# Side-chain swaps in a nanobody designed against RsbW

The target is the serine/threonine-protein kinase RsbW from Paracoccus.

Target sequence: MSRTEFTIRATLEEVDGLSRSLADLARPCLPAEKLVGLEIAVAEALNNVVLHGYKGREGTISAALVIRDAAVTVEIRDRGQRVPEGALAAARSLDDLDPLVESGRGLGLIAGLSDRLDYDSGPDGNRLTLEFDRQDAAA

Starting nanobody (VHH), numbered sequentially along the chain: QVQLVESGGGLVQAGGSLRLSCAASGFTFPILMMAWYRQAPGKEREWVAAIVVDSGLIKYADSVKGRFTISRDNAKNTVYLQMNSLKPEDTAVYYCYVLSKNKYWGQGTQVTVSA

Computed backbone of the complex, before any changes:
Amino acid sequence: MSRTEFTIRATLEEVDGLSRSLADLARPCLPAEKLVGLEIAVAEALNNVVLHGYKGREGTISAALVIRDAAVTVEIRDRGQRVPEGALAAARSLDDLDPLVESGRGLGLIAGLSDRLDYDSGPDGNRLTLEFDRQDAAA
Amino acid sequence: QVQLVESGGGLVQAGGSLRLSCAASGFTFPILMMAWYRQAPGKEREWVAAIVVDSGLIKYADSVKGRFTISRDNAKNTVYLQMNSLKPEDTAVYYCYVLSKNKYWGQGTQVTVSA
Repeated sequence: MSRTEFTIRATLEEVDGLSRSLADLARPCLPAEKLVGLEIAVAEALNNVVLHGYKGREGTISAALVIRDAAVTVEIRDRGQRVPEGALAAARSLDDLDPLVESGRGLGLIAGLSDRLDYDSGPDGNRLTLEFDRQDAAA
Repeated sequence: QVQLVESGGGLVQAGGSLRLSCAASGFTFPILMMAWYRQAPGKEREWVAAIVVDSGLIKYADSVKGRFTISRDNAKNTVYLQMNSLKPEDTAVYYCYVLSKNKYWGQGTQVTVSA
């Protein structure tokens, strides 16, 4: 198991760089299609933190890439506004990808591109966890 | 009934250009992402480009970056792939892909690039 961590300012420019860096680290560990899913899901998640979590205010984003034998995990942490209850309820149909509202958050997309999605919010901030199964070893 | 209709494929000489279109219809759930994949003879299907509907986020495979441009017409639920500076290795069947409630694939359109 390995863990690599990053901390950036919550800007779209730094988010773009971070999503590229995470995808590059995951490249040797995932099939090509999963890697594409990771890069898009992470980029979308980070954009959401900047645009909806911080809404243009200053803040930081921490991310970690965890490589295990069976899976690659991306953890994204922020101290911005948490995902609204309505958007979380819509994302509850992640197995069906059935967003109830017009959208703009992309949680349904992120869930559809990852193998597992978990979201936690509390006094220490918000954490989004995305997991991608490594299938190239056992195929 | 969900339909994906691709068009714009054909035969072109190396260095030339083609523009693919995929019209999506019959969706009752929001379209989240549209993309293009391709499959060359004897090879596995590979991703080419993707566009996220809400955010407009665009990503390309390294092999086509700088030569191909994905775009979308929101009013028509149509995604395009402008392919410039085509090479013989771009020869493949190109498939439209739509992520909505489920994953949907088009029938494919042949692109052949002659040397």

All structures and binding outcomes described here are computed predictions, and none comes from an experiment.

## Step 1. Leu32Gln + Asp54Glu + Leu57Phe

Versus the starting design, which is the first parent sequence, Leu32Gln + Asp54Glu + Leu57Phe is predicted to bind far worse. In the parent, Leu32 of CDR1 rests against target Leu109. In CDR2, Leu57 sits on target Ala43, while Asp54 only grazes target Glu102 and Gly104. The variant cannot be placed reliably. A polar glutamine may spoil one hydrophobic contact and a phenyl ring may crowd the other, but the effects cannot be separated.

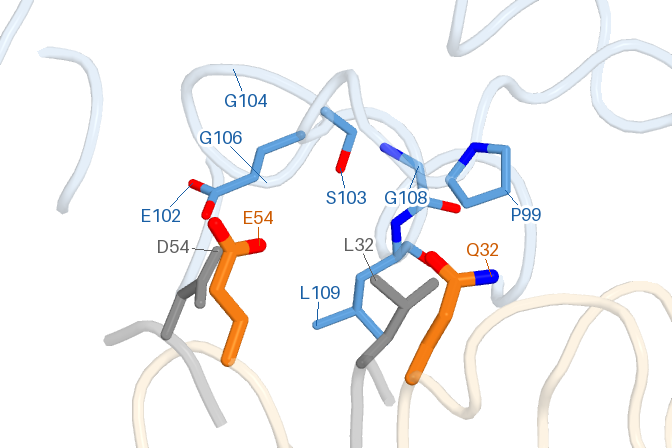
Leu32Gln and Asp54Glu near target Glu102, Gly104 and Leu109, with old side chains gray, new ones orange and target residues blue. Each close-up shows one of several predicted models, with close polar atoms joined by dashes; a bond that most other predictions lack is treated as absent in the text.

## Step 2. Phe29Ser + Asp54Ser + Leu57Arg

The binder carrying Phe29Ser + Asp54Ser + Leu57Arg underperforms the parent sequence in predicted binding. In CDR1, the packing of Phe29 against target Asp98 gives way to faint contact with target Leu94 and Asp95, and binder residue 54 stays peripheral. Arg57 trades target Ala43 for a salt bridge to target Glu44 and contact with Asn47, while binder Lys101 reaches target Asp95. These gains apparently do not offset the losses.

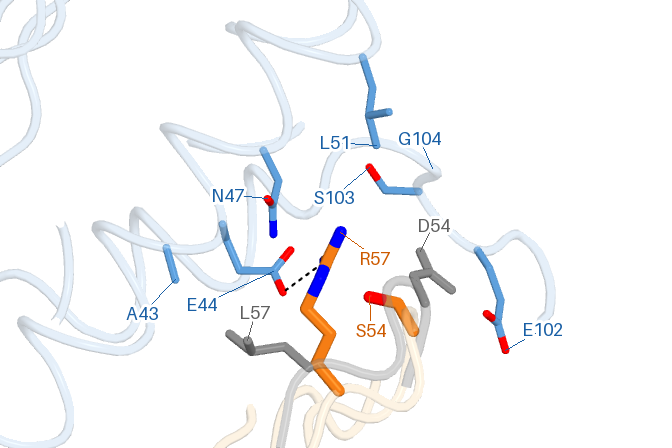
Leu57Arg and Asp54Ser beside target Ala43, Glu44, Asn47 and Glu102.

## Step 3. Ser55Tyr

Variant Ser55Tyr is modelled as a severely compromised binder. Ser55 of CDR2 hydrogen-bonds to Glu44 on a target helix, and with tyrosine no dependable complex emerges. Both side chains carry a hydroxyl, so the likely problem is size: tyrosine holds its hydroxyl much farther from the backbone, beyond a rigid ring.

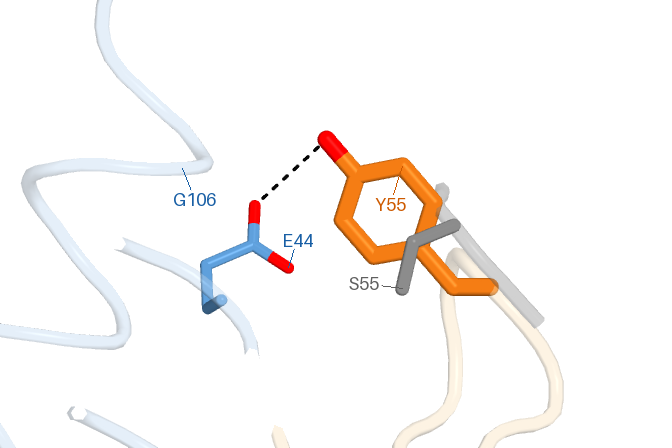
Ser55Tyr with target Glu44 and Gly106.

## Step 4. Lys103Tyr

The Lys103Tyr variant is expected to bind much less strongly than the parent sequence. Lys103 of CDR3 only brushes target Gly112, and the variant's binding mode is uncertain. Losing the positive charge may matter, but so slight a contact does not explain the size of the drop.

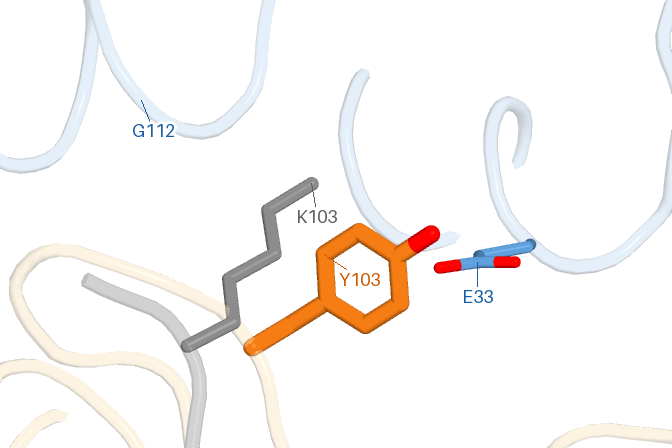
Lys103Tyr with target Glu33 and Gly112.

## Step 5. Ala50Leu + Ser55Tyr + Lys101Ser

Versus the parent sequence, Ala50Leu + Ser55Tyr + Lys101Ser is computed to bind far worse. In the parent, Ala50 of CDR2 lies just within reach of target Ile40, as Lys101 of CDR3 does of target Leu97. No trustworthy arrangement is found for the variant. Ser55Tyr, which replaces the hydrogen-bond partner of target Glu44, is very damaging alone, so little can be inferred about the other swaps.

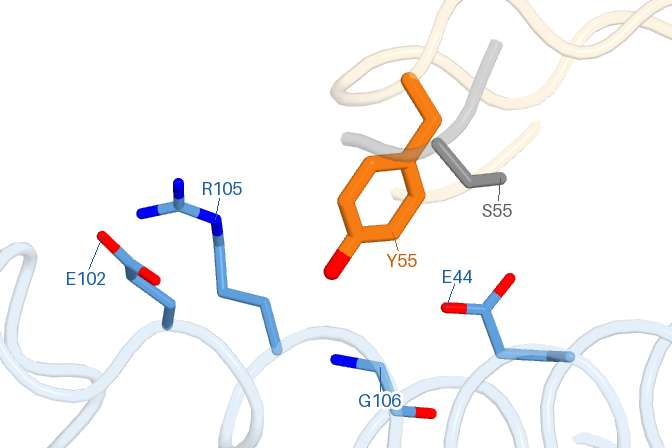
Ser55Tyr among target Glu44, Glu102, Arg105 and Gly106.

## Step 6. Leu57Val

The binder carrying Leu57Val underperforms the parent sequence in modelled binding. Leucine packs against target Ala43, whereas valine merely skims target Glu44 and Asn47. The shorter, β-branched side chain probably cannot reach far enough to cover the helix surface. New contacts from binder Phe29 to target Leu97 and from binder Pro30 to target Pro99 do not make up the difference.

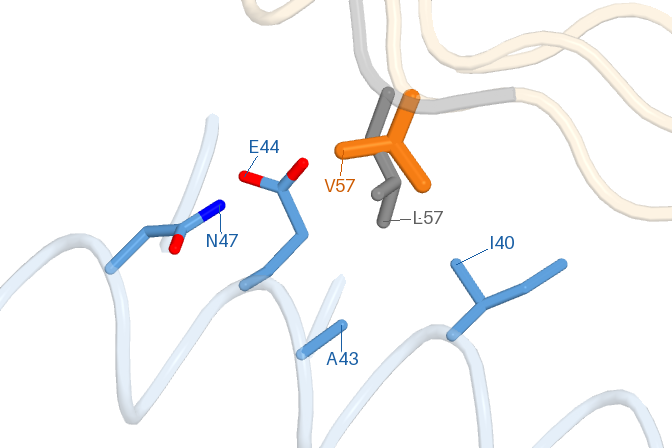
Leu57Val facing target Ile40, Ala43, Glu44 and Asn47.

## Step 7. Phe29Pro

Variant Phe29Pro behaves as an improved binder in the prediction and becomes the parent sequence. The phenyl ring lies against target Asp98, while proline makes only glancing contact with target Leu97, so these contacts do not account for the gain. Proline restricts the backbone and might hold CDR1 in a favorable shape.

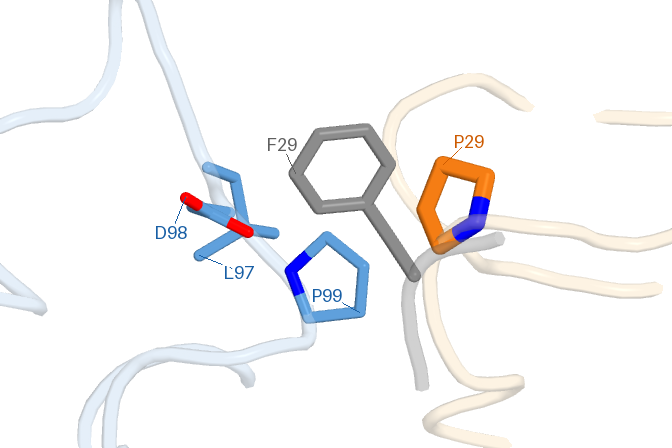
Phe29Pro beside target Leu97, Asp98 and Pro99.

## Step 8. Pro30Arg + Ala50Lys + Val52Thr

The Pro30Arg + Ala50Lys + Val52Thr variant is predicted to bind much less strongly than the new parent sequence. Before the swaps, Pro30 of CDR1 has no persistent partner, and in CDR2 Ala50 grazes target Ile40 and Val52 leans on target Leu109. The variant has no reliable placement. Bringing a charge and a hydroxyl toward these hydrophobic residues is a plausible cost, although no swap is isolated.

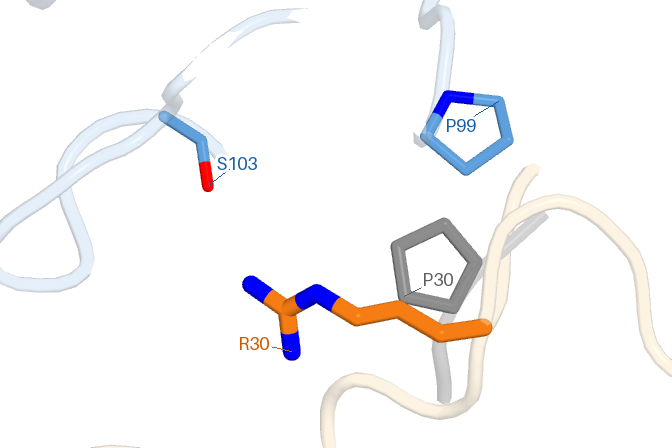
Pro30Arg near target Pro99 and Ser103, with the variant laid onto the earlier design's pose.

## Step 9. Leu32Ala + Lys59Leu + Ser100Phe

Versus the parent sequence, Leu32Ala + Lys59Leu + Ser100Phe is expected to bind far worse. Lys59 of CDR2, though close to the like-charged target Arg20, forms salt bridges with target Asp16 and Glu39 and a hydrogen bond with Ser19. Leucine can make none of these bonds. Alanine also shortens the binder side chain that meets target Leu109, and phenylalanine adds bulk where Ser100 of CDR3 brushes target Leu97. Any of these could explain why no convincing complex results.

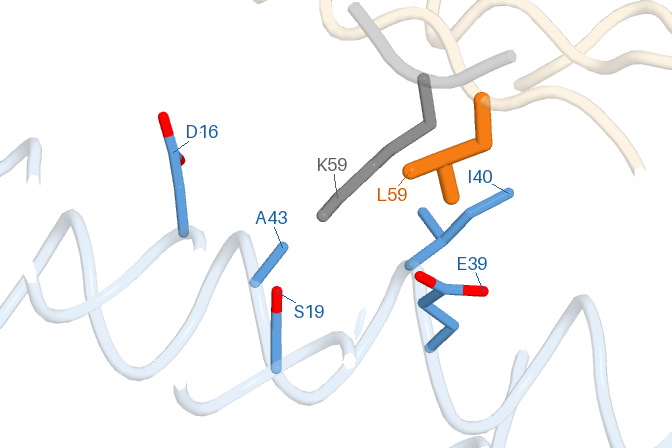
Lys59Leu among target Asp16, Ser19, Glu39, Ile40 and Ala43.

## Step 10. Lys59Tyr

The binder carrying Lys59Tyr falls short of the parent sequence in computed binding. Tyrosine lies on target Ile40 and Ala43 and hydrogen-bonds to Glu44, but gives up the lysine's bonds to target Asp16, Ser19 and Glu39. Binder Leu57 also loses its hold on target Ala43 and Glu44, and framework Asp62 loses a salt bridge to target Arg20. The acidic patch appears better served by a flexible cation than by a ring.

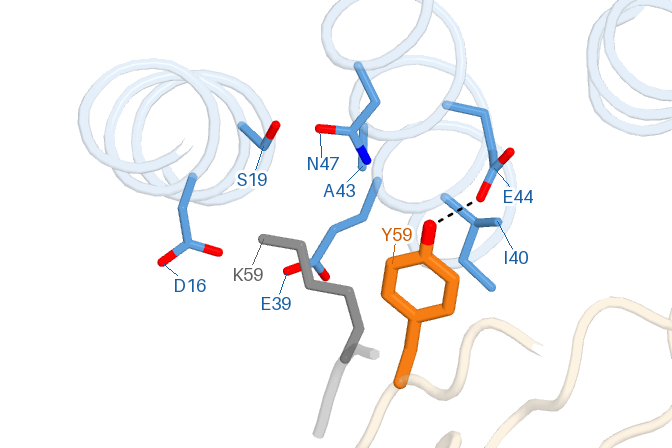
Lys59Tyr with target Asp16, Ser19, Glu39, Ile40, Ala43 and Glu44.

## Step 11. Asp54Ser

Variant Asp54Ser is modelled as a binder roughly equivalent to the parent sequence, which is retained. Aspartate lightly touches target Arg105 and Gly106, and serine is similarly marginal against target Glu44. Neither makes a firm interaction in this background, which probably explains the tolerance.

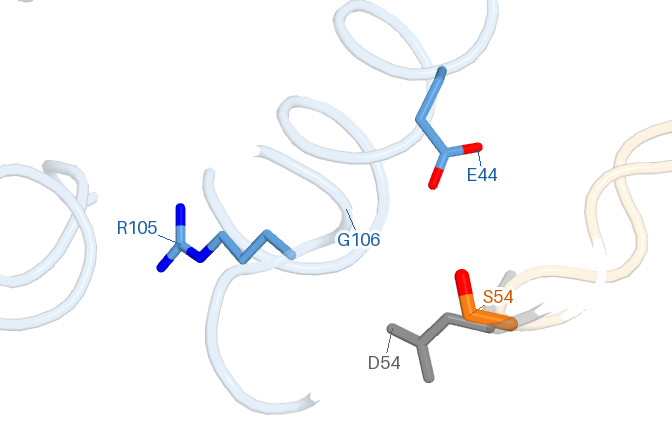
Asp54Ser near target Glu44, Arg105 and Gly106.

## Step 12. Met33Trp + Leu57Tyr + Lys59Tyr

Predicted binding of Met33Trp + Leu57Tyr + Lys59Tyr is much weaker than that of the parent sequence. The replaced residues all engage one helical stretch: Met33 of CDR1 meets target Ile40, binder Leu57 covers target Ala43 and Glu44, and binder Lys59 pairs with target Glu39. The variant cannot be positioned with confidence. Lys59Tyr is unfavorable alone, and further large rings may overcrowd this surface.

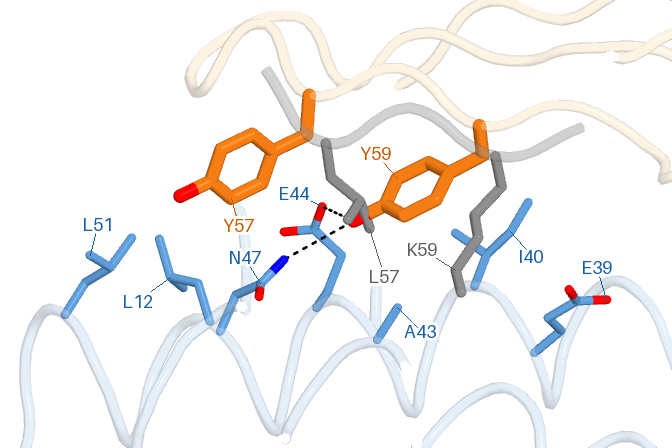
Lys59Tyr and Leu57Tyr beside target Glu39, Ile40, Ala43, Glu44 and Asn47.

## Step 13. Asp54Ala + Ser55Asn + Lys101Phe

Versus the parent sequence, Asp54Ala + Ser55Asn + Lys101Phe is computed to bind far worse. In the parent, Ser55 hydrogen-bonds to target Glu44 and Lys101 forms a salt bridge with target Asp96, while Asp54 is scarcely engaged. The variant's geometry is unresolved. Disturbing those polar links seems the likeliest cause, though the swaps are not tested separately.

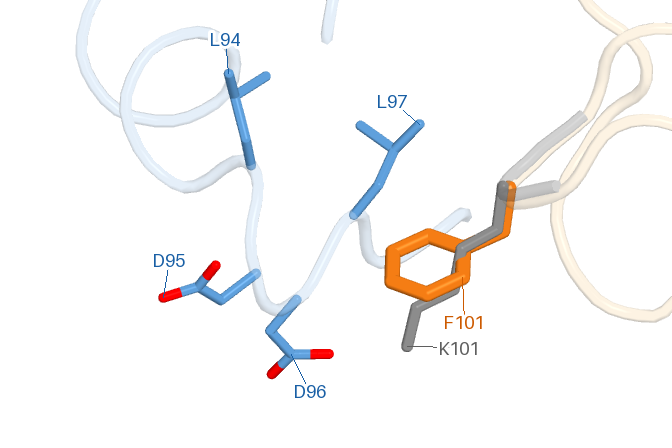
Lys101Phe near target Leu94, Asp95, Asp96 and Leu97, with the variant superposed on the earlier design's pose.

## Step 14. Leu99His

The binder carrying Leu99His outperforms the parent sequence in predicted binding, and the swap is carried forward with Phe29Pro. Leu99 of CDR3 contacts target Leu113, whereas histidine spreads across target Leu109, Gly112 and Leu113. Glycine leaves a shallow spot on a helix, which a flat ring may cover better than a branched chain. Binder Pro30 and Leu32 also gain contact with target Arg105.

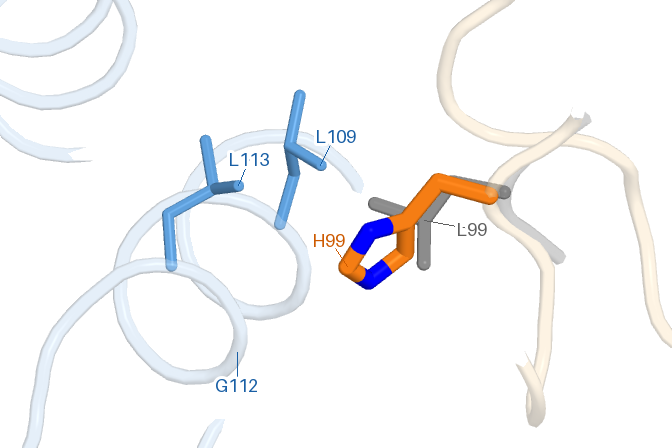
Leu99His against target Leu109, Gly112 and Leu113.

## Step 15. Leu32Pro

Variant Leu32Pro is predicted to be a severely compromised binder. In the current parent sequence, Leu32 nestles among target Leu97, Arg105 and Leu109, and with proline no credible binding mode is found. Proline has less hydrophobic reach and lacks a backbone NH, so it may both strip away this packing and distort CDR1.

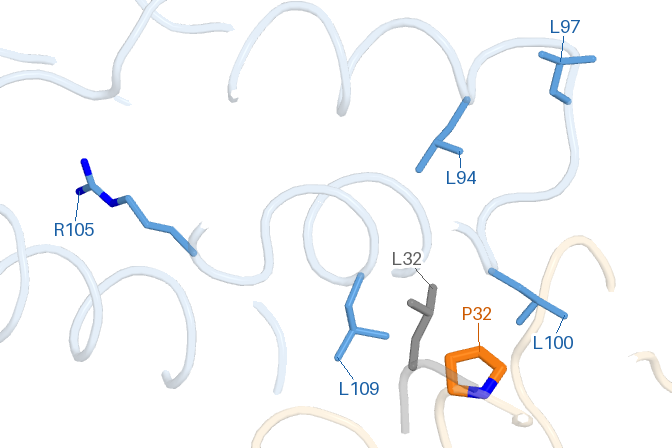
Leu32Pro among target Leu94, Leu97, Leu100, Arg105 and Leu109.

## Step 16. Asp54Ser

Made in the His99 background, the Asp54Ser variant is expected to bind less strongly than the parent sequence. Binder Asp54 now lies against target Arg105 and forms a salt bridge with it, while serine only skirts target Glu44 and Gly106. Binder Pro30 and Leu32 lose their contacts with that arginine as well. The swap that is neutral in step 11 probably has a cost here because the aspartate has acquired a partner.

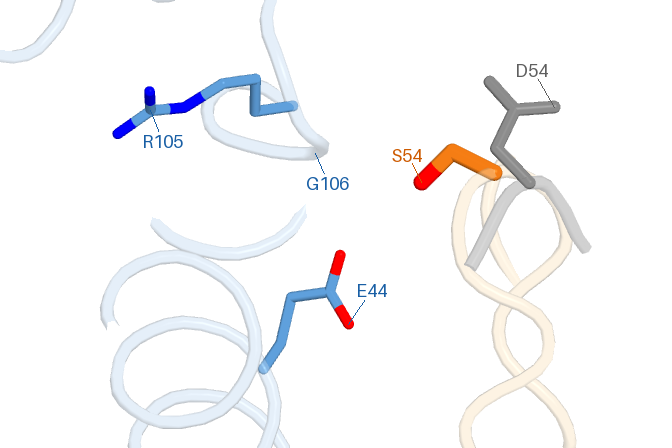
Asp54Ser beside target Glu44, Arg105 and Gly106.

## Step 17. Asp54Ser + Ile58Lys + His99Phe

Versus the parent sequence, Asp54Ser + Ile58Lys + His99Phe is predicted to bind better, and all three swaps are kept. Binder Phe99 covers target Leu109 and Gly112 but no longer Leu113. Ser54 forfeits the salt bridge to target Arg105, and CDR2 position 58 has no lasting target contact as either residue. Elsewhere, binder Ala50 settles onto target Ile40, and binder Lys103 forms a salt bridge with target Glu33.

Since Asp54Ser alone harms this parent, the gain presumably depends on one or both of the other swaps. A nonpolar ring may suit the helix face, but its contribution is not isolated.

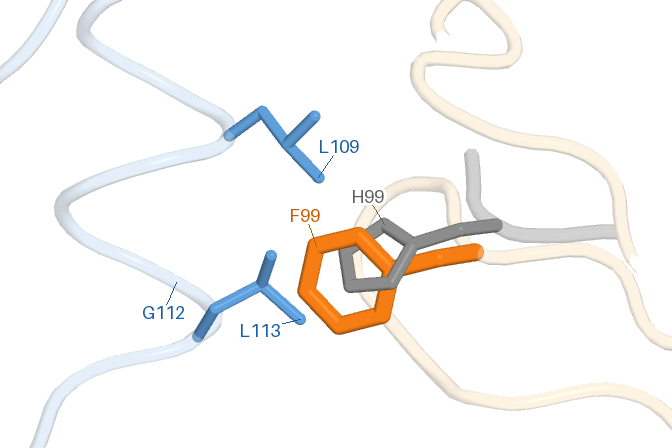
His99Phe with target Leu109, Gly112 and Leu113.

## Resulting design and preferences of the target

The best design overall is Phe29Pro + Asp54Ser + Ile58Lys + Leu99Phe relative to the start. It is predicted to bind far better than the starting nanobody, with a confidently modelled interface.

Final sequence: QVQLVESGGGLVQAGGSLRLSCAASGFTPPILMMAWYRQAPGKEREWVAAIVVSSGLKKYADSVKGRFTISRDNAKNTVYLQMNSLKPEDTAVYYCYVFSKNKYWGQGTQVTVSA

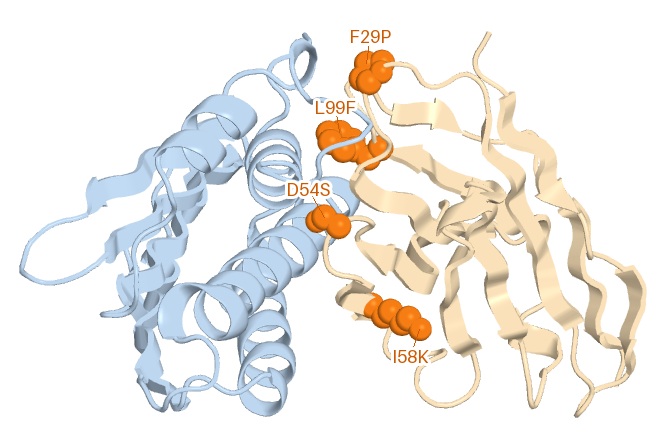
The whole final complex, with the target pale blue, the binder pale orange and side chains that differ from the start as orange spheres.

The predictions favor a hydrophobic center of modestly sized side chains. Binder Leu32, Met33 and Val52 gather on target Leu109, binder Met33 and Ala50 on target Ile40, and binder Leu57 on target Ala43, while framework Trp47 covers target Val36. At binder position 99, a flat ring over target Leu109 and Gly112 is favored, and at position 29 proline is preferred to phenylalanine.

Around this center, the models favor complementary polar groups. Binder Lys59 pairs with target Asp16 and Glu39, Lys101 with target Asp95, Lys103 with target Glu33, and Asp62 with target Arg20. The small Ser55 hydrogen-bonds to target Glu44. The value of binder Asp54 depends on the surrounding sequence.

Single swaps argue against tyrosine at binder positions 55, 59 and 103, proline at 32 and valine at 57. Combined swaps suggest, less directly, that polar groups in the hydrophobic center and several large rings along the target's Ile40 helix are also unfavorable for predicted binding.